# Reading minibinder mutations against a META domain-containing protein

The target is a META domain-containing protein from Photobacterium damselae.

Target sequence: MKKWLFLMVAASSAAMLSGCDTQSTSPTTKGIDDQALIGTWQCKYAAPYNSIDLQVTSTNSYSKDGNANIVYKLSSVNSEDQPLMFMAAGQGTWKVTGKTLTLDIPQYTVSTNSNSLAAEEQRASLQKQFDQDEKFESEILRLNDKELVFVDTEGVSCQRVLTK

Starting binder: MKKKKKKESESEAILASLIKAAGFQNKDDDDAKKAVVEEIAEFAYESFGDDPELMKKIAKRLLDALQ

Modelled complex:
Amino acid sequence: MKKWLFLMVAASSAAMLSGCDTQSTSPTTKGIDDQALIGTWQCKYAAPYNSIDLQVTSTNSYSKDGNANIVYKLSSVNSEDQPLMFMAAGQGTWKVTGKTLTLDIPQYTVSTNSNSLAAEEQRASLQKQFDQDEKFESEILRLNDKELVFVDTEGVSCQRVLTK
Amino acid sequence: MKKKKKKESESEAILASLIKAAGFQNKDDDDAKKAVVEEIAEFAYESFGDDPELMKKIAKRLLDALQ
């Protein structure tokens, strides 16, 4: 469904839960401390798009009041002449429940650095893809003061951006 | 010579759209502002870096808009 930009790795099976009453069974192992997520993170990965690979860098900011800001930079991998570059940005909310991060970004704006007709067609196509990816859920595997790693992202890792 | 003016106008429109989309939901979060400024500045540098006068204008507008 969505996640074509976030996960190119095998998607985990989703369905299920028929029996799991989510027993929120009091595991003594608590979930993720969501305070550790506050700050800004940069994630890098490659994502296939229309028969080409895009190199993606996302900058995700999570604020104490539950607001999230995400900026993507996407560039073509197979350029011979000059690479096309796009940026997408959006704002929304985040929350962590247990080990699951939920992002809800209702709208993105996609821009390109080129005025060519081909770039505008690709910008519009990317805009449509981002419009379909409003809500994202992913399970956090590891979170510390430098790294954020999700369970289902074998080629994606995020590092905390340190400010001066 | 006159082409430079058209490129500056288009560059400003692209940046205005990105700045709006990047938002200012938390005005007290200087780290997020700086991170956004750096990403947009990198995008502008990769796109328009051959023109240092334009780059200075872009950087200034970006910082002013994010305040």

Every structure and binding outcome here is computed, and none is measured.

## 1. Glu39Arg/Phe43Leu

Q: The starting binder is our reference, the best design so far. How does Glu39Arg/Phe43Leu, in its second helix, compare?

A: It is a poorer predicted binder, with no reliable placement on the target. In the reference, Glu39 hydrogen-bonds to target Gln42, and Phe43 lies against target Met85, Phe86, Met87, Thr112 and Asn113. Arginine reverses the charge and leucine covers less surface than the ring, so either could be responsible.

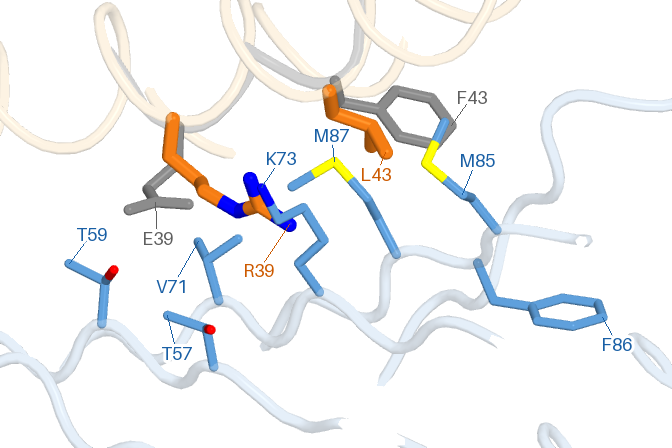
Glu39Arg/Phe43Leu is overlaid on the earlier pose near target Lys73, Met85 and Met87, with old side chains gray, new ones orange and target residues blue. Here and below, any dashes link polar atoms that lie close in one sampled model; some don't hold up in repeat predictions, and the text doesn't count them.

## 2. Gly23Asn/Glu39Asn

Q: What about Gly23Asn, in a binder loop, together with Glu39Asn?

A: Computed binding goes down, and the pose is uncertain. Gly23 only grazes target Asn69 and Gln91, though its flexibility may help the loop turn. Asparagine at 39 can still hydrogen-bond, but may be too short to reach target Gln42.

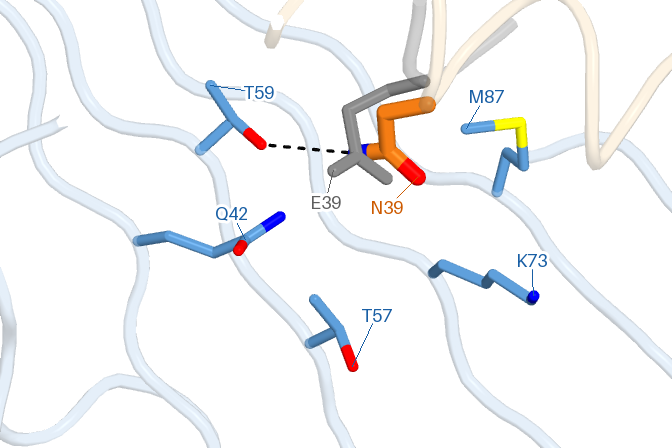
Glu39Asn is shown with target Gln42, Thr59 and Lys73.

## 3. Gln25Tyr/Glu39Tyr

Q: How do two tyrosines fare, Gln25Tyr/Glu39Tyr?

A: This mutant scores below the reference and cannot be placed with confidence. The loop residue Gln25 has no lasting target contact to lose. Suspicion therefore leans toward position 39, where a bulky ring replaces the flexible partner of target Gln42.

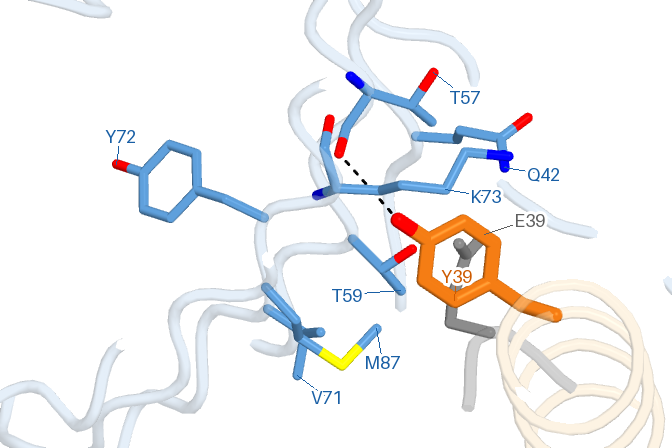
Glu39Tyr appears beside target Gln42, Val71 and Lys73.

## 4. Glu10Ser/Ile40Tyr

Q: What follows from Glu10Ser/Ile40Tyr, with a mutation in each of the first two helices?

A: The modelled interface deteriorates, leaving no dependable pose. Serine may not span the distance over which Glu10 hydrogen-bonds to target Asn115. Ile40 only brushes target Met87, and tyrosine there could crowd the interface or the binder's own core.

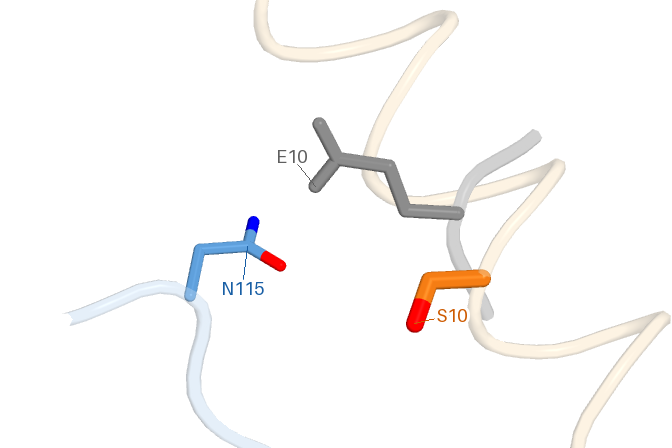
Glu10Ser is drawn with target Asn115.

## 5. Phe43Glu/Glu46Gln

Q: Suppose the acid moves along the second helix, through Phe43Glu/Glu46Gln?

A: The mutant is less likely to bind, by the model, and its position is unresolved. Glu46 rests on target Met85, which the similarly shaped glutamine could plausibly do too. The likelier cost is trading Phe43 for a charge against the greasy target Met85 and Met87.

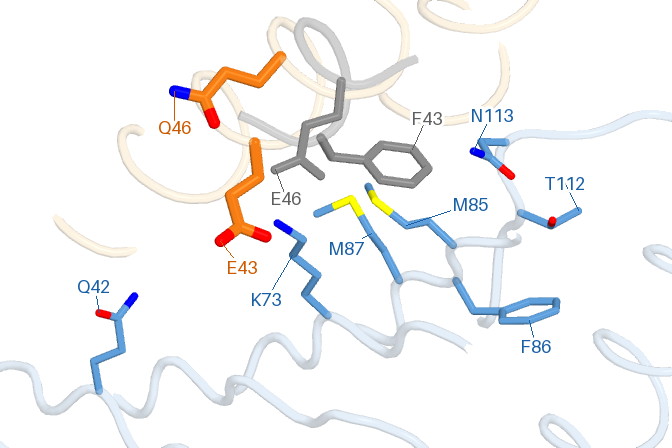
Phe43Glu/Glu46Gln is shown among target Lys73, Met85, Met87 and Asn113.

## 6. Glu10Asn/Phe43Glu

Q: And if the pairing is Glu10Asn/Phe43Glu?

A: It scores below the reference, also without a trustworthy pose. Asparagine shortens the side chain that reached target Asn115. Phe43Glu has now lost ground with different partners, which suggests that its patch on the target prefers a nonpolar ring.

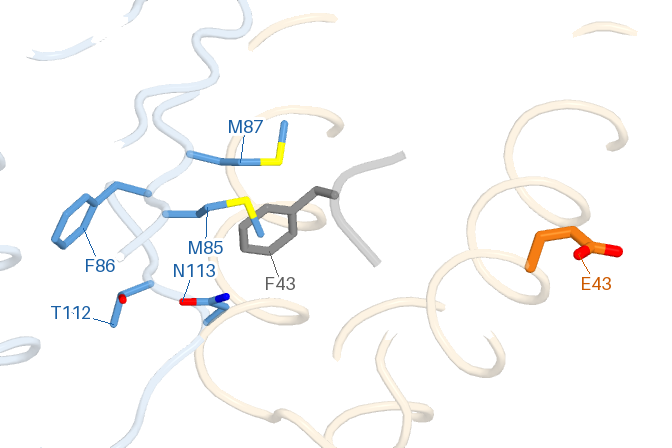
Phe43Glu is laid onto the earlier pose beside target Met85, Phe86 and Met87.

## 7. Leu18Gln/Gln25Met

Q: What does Leu18Gln/Gln25Met do to the first helix and the loop after it?

A: It gives a poorer predicted binder with no clear docking position. Leu18 nestles against target Met87 and Ser111, and a polar amide probably suits the methionine less well. Gln25 has no steady partner, so the effect of Met25 is hard to judge.

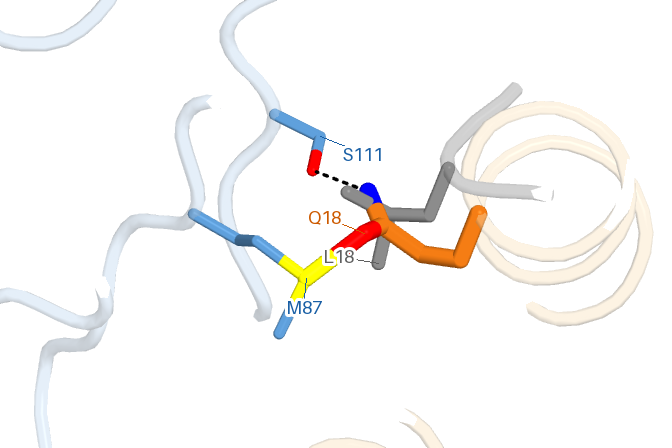
Leu18Gln is pictured with target Met87 and Ser111.

## 8. Gln25Asn/Asp30Lys

Q: Where does Gln25Asn/Asp30Lys, in the loop and second helix, leave us?

A: Computed binding is about level, although the pose is uncertain. Neither original residue holds onto the target, which may explain why a shorter amide and a reversed charge matter little. The starting binder remains the reference.

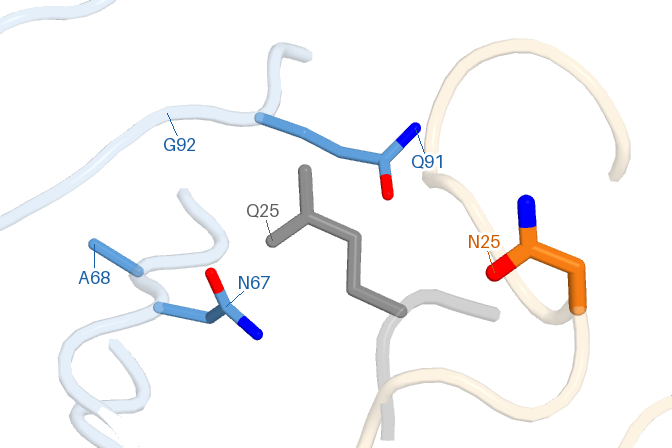
Gln25Asn is superimposed on the earlier pose near target Asn67, Ala68 and Gln91.

## 9. Ala32Phe/Ala35Ile

Q: What happens when two alanines in the second helix grow, as Ala32Phe/Ala35Ile?

A: The modelled interface improves greatly, and this mutant becomes the reference. Ala32 only skimmed target Thr40 and Ser61. Phe32 spreads over the target's strands at Thr40, Thr59, Ser61, Asn69 and Val71, with a backbone hydrogen bond to Thr40. Ala35 hardly reached target Thr40 and Thr59, whereas Ile35 meets Val161 and Thr163 in a target loop.

Both larger side chains appear to fill space that methyl groups left empty, and their shares of the credit cannot be separated. Elsewhere, binder Lys20 gains a backbone hydrogen bond with target Gln91, and binder Lys27 bonds to target Ser61 and Ser63. Binder Glu46 loses its contact with target Met85.

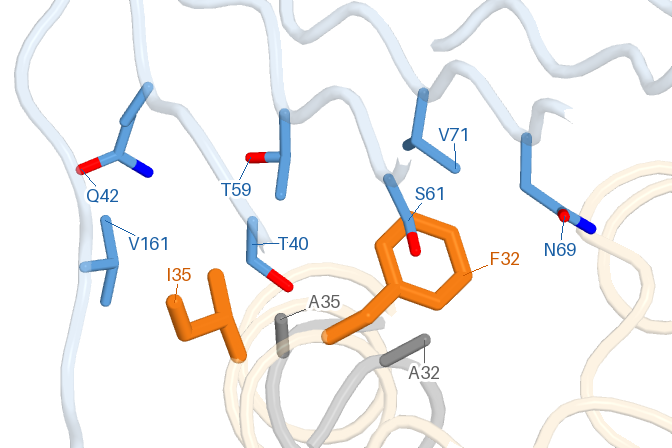
Ala32Phe/Ala35Ile is shown with target Thr40, Thr59, Ser61, Asn69, Val71 and Val161.

## 10. Ile40Leu/Phe43Lys

Q: With Phe32 and Ile35 carried forward, how does Ile40Leu/Phe43Lys fare?

A: Computed binding goes down sharply, and no reliable pose emerges. Ile40 now sits against target Met87, and leucine changes its branching. Phe43 covers its earlier patch plus target Ser111. Lysine, like leucine and glutamate before it, lacks the broad flat face that seems to suit this surface.

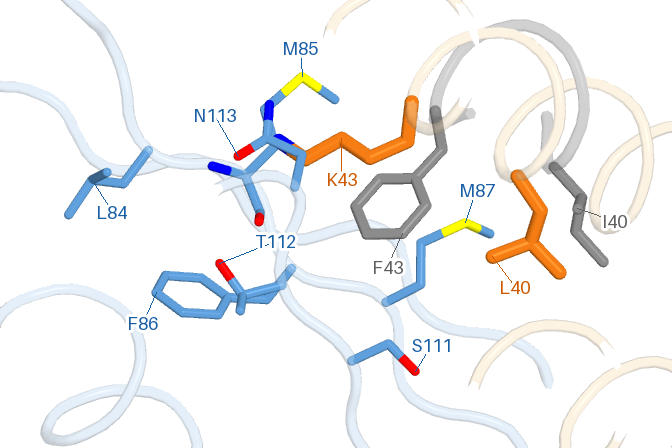
Ile40Leu/Phe43Lys is overlaid on the earlier pose near target Met85, Met87 and Asn113.

## 11. Leu18Met/Phe32Leu

Q: Both mutations in Leu18Met/Phe32Leu keep a hydrophobic side chain. What is the result?

A: The mutant is far less likely to bind, by the model, and has no settled placement. Methionine is more flexible than the Leu18 that leans on target Met87. Leucine probably cannot match the spread of Phe32 from target Thr40 to Val71. Shape seems to matter at one or both sites.

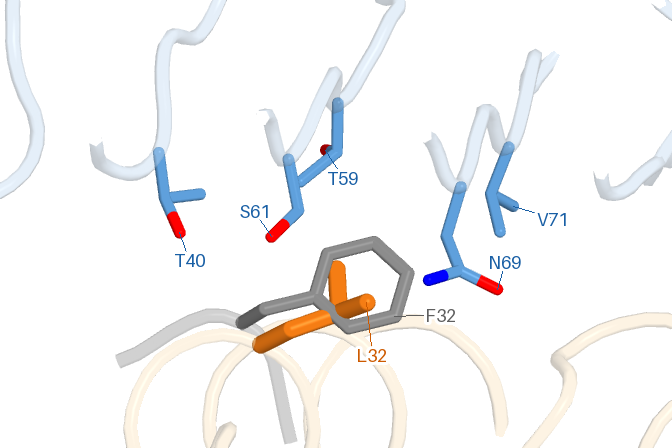
Phe32Leu appears with target Thr40, Thr59, Ser61, Asn69 and Val71.

## 12. Gly23Ala/Ile40Leu

Q: How does the model respond to Gly23Ala/Ile40Leu?

A: It scores far below the reference, with an uncertain pose. Gly23 scarcely meets target Asn69 and Gln91, and leucine is as greasy as the Ile40 touching target Met87, so contacts explain little. Loop geometry or helix packing may be disturbed. Ile40Leu could therefore also have contributed in mutant 10.

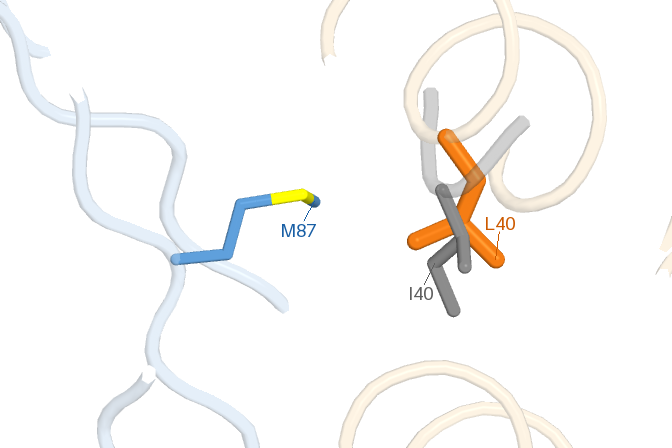
Ile40Leu is drawn beside target Met87.

## 13. Phe32Gln/Glu39Asp

Q: What comes of Phe32Gln/Glu39Asp, both in the second helix?

A: The modelled interface deteriorates severely, and the binder cannot be positioned reliably. Glutamine gives up the ring that covers the target's strands. Aspartate keeps the charge of Glu39 but may fall short of its hydrogen-bond partners, now target Gln42 and Thr59.

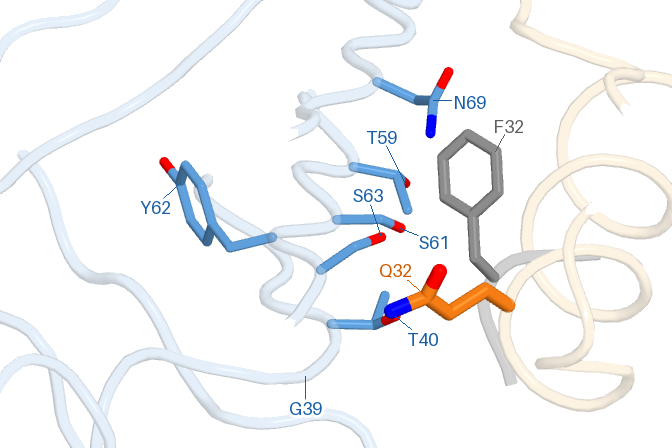
Phe32Gln is shown near target Thr40, Thr59, Ser61 and Asn69.

## 14. Lys7Arg/Ser9Ala

Q: What about Lys7Arg/Ser9Ala, early in the first helix?

A: This is a better predicted binder, and it becomes the reference. Lys7 touched target Asn115, yet neither Arg7 nor position 9, before or after, keeps a steady target contact. Further along, binder Ile35 gains packing against target Thr59, and binder Glu46 against target Met85 and Asn113. Direct contacts do not explain the gain. Alanine favors helices more than serine does, so a steadier helix is one possibility.

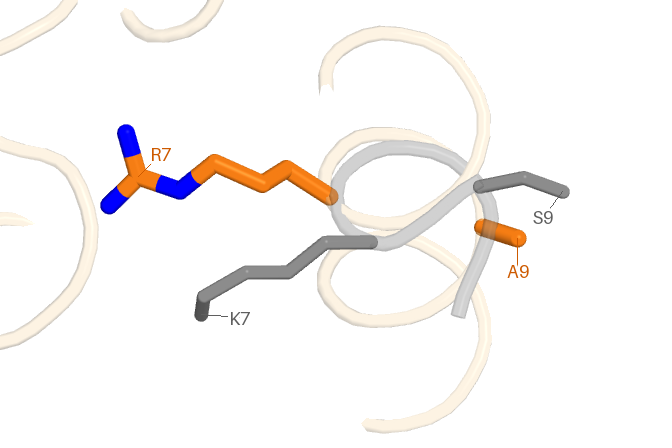
Lys7Arg/Ser9Ala is shown with the old binder laid onto the new pose and no target residue near enough to draw.

## 15. Leu18Gln/Glu39Ser

Q: Keeping Arg7 and Ala9 as well, what does Leu18Gln/Glu39Ser do?

A: Computed binding goes down. Gln18 still lies on target Met87 and swaps leucine's packing on Ser111 for a hydrogen bond. Ser39 loses the bonds to target Gln42 and Thr59 and only grazes Met87. Binder Asp31 also loses packing on target Leu162 and its bond to the Thr163 backbone, while the backbone bond from binder Phe32 to target Thr40 disappears. The new hydrogen bond apparently cannot offset a loosened second helix.

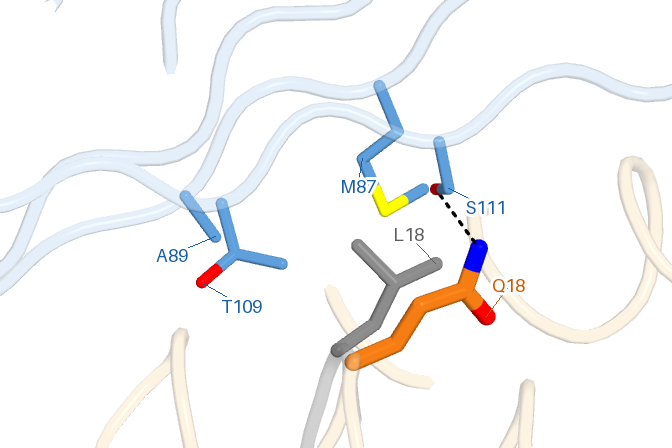
Leu18Gln is pictured among target Met87, Ala89, Thr109 and Ser111.

## 16. Asn26Phe/Glu39Leu

Q: How do two polar-to-hydrophobic mutations fare, Asn26Phe/Glu39Leu?

A: The mutant is a much poorer predicted binder. Phe26 reaches target Asn69 from a loop position that had no stable contact. Leu39 trades the hydrogen bonds to target Gln42 and Thr59 for packing on Val71, Lys73 and Met87.

The pose also shifts. Binder Ile14 meets target Asn113 and Ser114, and binder Ala21 moves from target Ala89 to Thr109. The backbone bonds of binder Lys20 and Ala22 with target Gln91 and Asn69 are lost. Extra greasy contact seems a poor exchange for the polar links that may hold the binder in register.

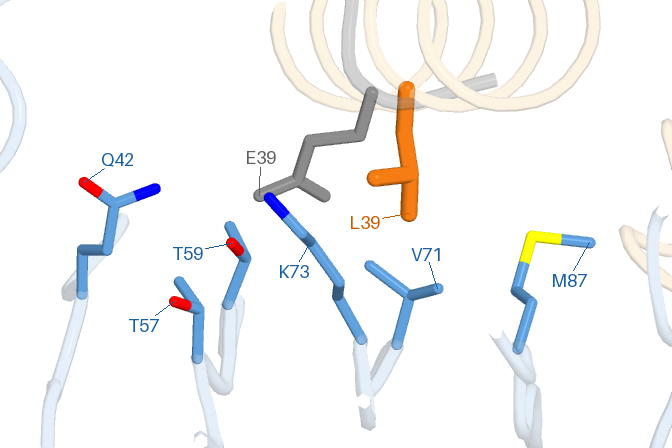
Glu39Leu is shown with target Gln42, Thr59, Val71, Lys73 and Met87.

## 17. Ala21Asp/Asn26Phe

Q: And Ala21Asp/Asn26Phe, in the first helix and the loop?

A: It scores far below the reference, with no dependable pose. Ala21 fits against target Ala89, a small nonpolar contact where aspartate would probably be awkward. Asn26 has no steady partner, but Phe26 was also present in mutant 16 and may share the blame.

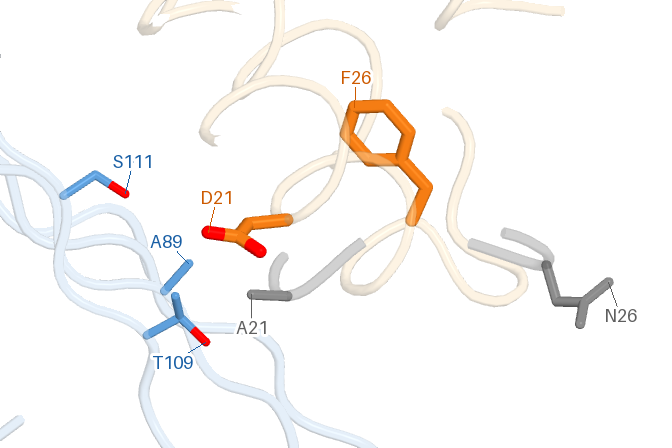
Ala21Asp/Asn26Phe is shown with target Ala89, Thr109 and Ser111.

## What the target asks of a binder

The best design is mutant 14, carrying Lys7Arg/Ser9Ala/Ala32Phe/Ala35Ile. It is a far better predicted binder than the start, and its interface is modelled with confidence.

Final binder: MKKKKKREAESEAILASLIKAAGFQNKDDDDFKKIVVEEIAEFAYESFGDDPELMKKIAKRLLDALQ

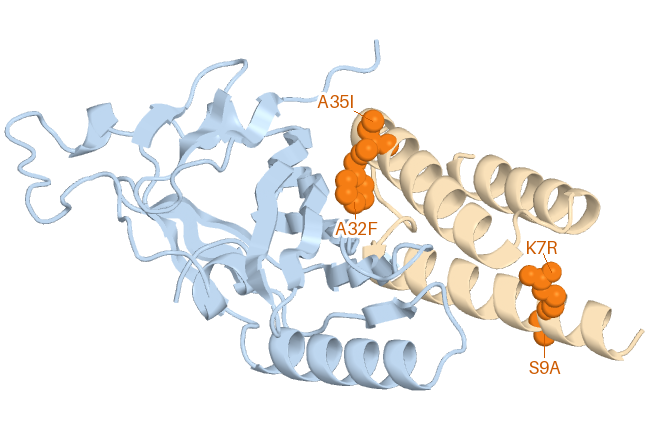
The whole final complex is shown with the target pale blue, the binder pale orange and the side chains that differ from the start as orange spheres.

The predictions favor a second helix with large nonpolar side chains: Phe32 over the target's strands from Thr40 to Val71, Ile35 against target Thr59, Val161 and Thr163, and Phe43 on the patch around target Met85 and Met87. Binder Val36 adds packing on target Val71, binder Leu18 and Ile40 flank target Met87, and the small Ala21 suits target Ala89.

They also favor polar links around this packing. Binder Glu39 has the reach to bond with target Gln42 and Thr59, and binder Glu42 forms a salt bridge with target Lys73. Binder Lys27 and Asp29 bond to the strands around target Ser61, while binder Asp31 holds target Thr163 and binder Ser47 holds target Asn113.

The model argues against giving up either aromatic ring, replacing Glu39, or putting charge at binder positions 21 and 43. Even mild changes at Leu18, Gly23 and Ile40 deserve caution, as does phenylalanine at 26. Because every mutant carries two mutations, each of these single-position preferences remains an inference.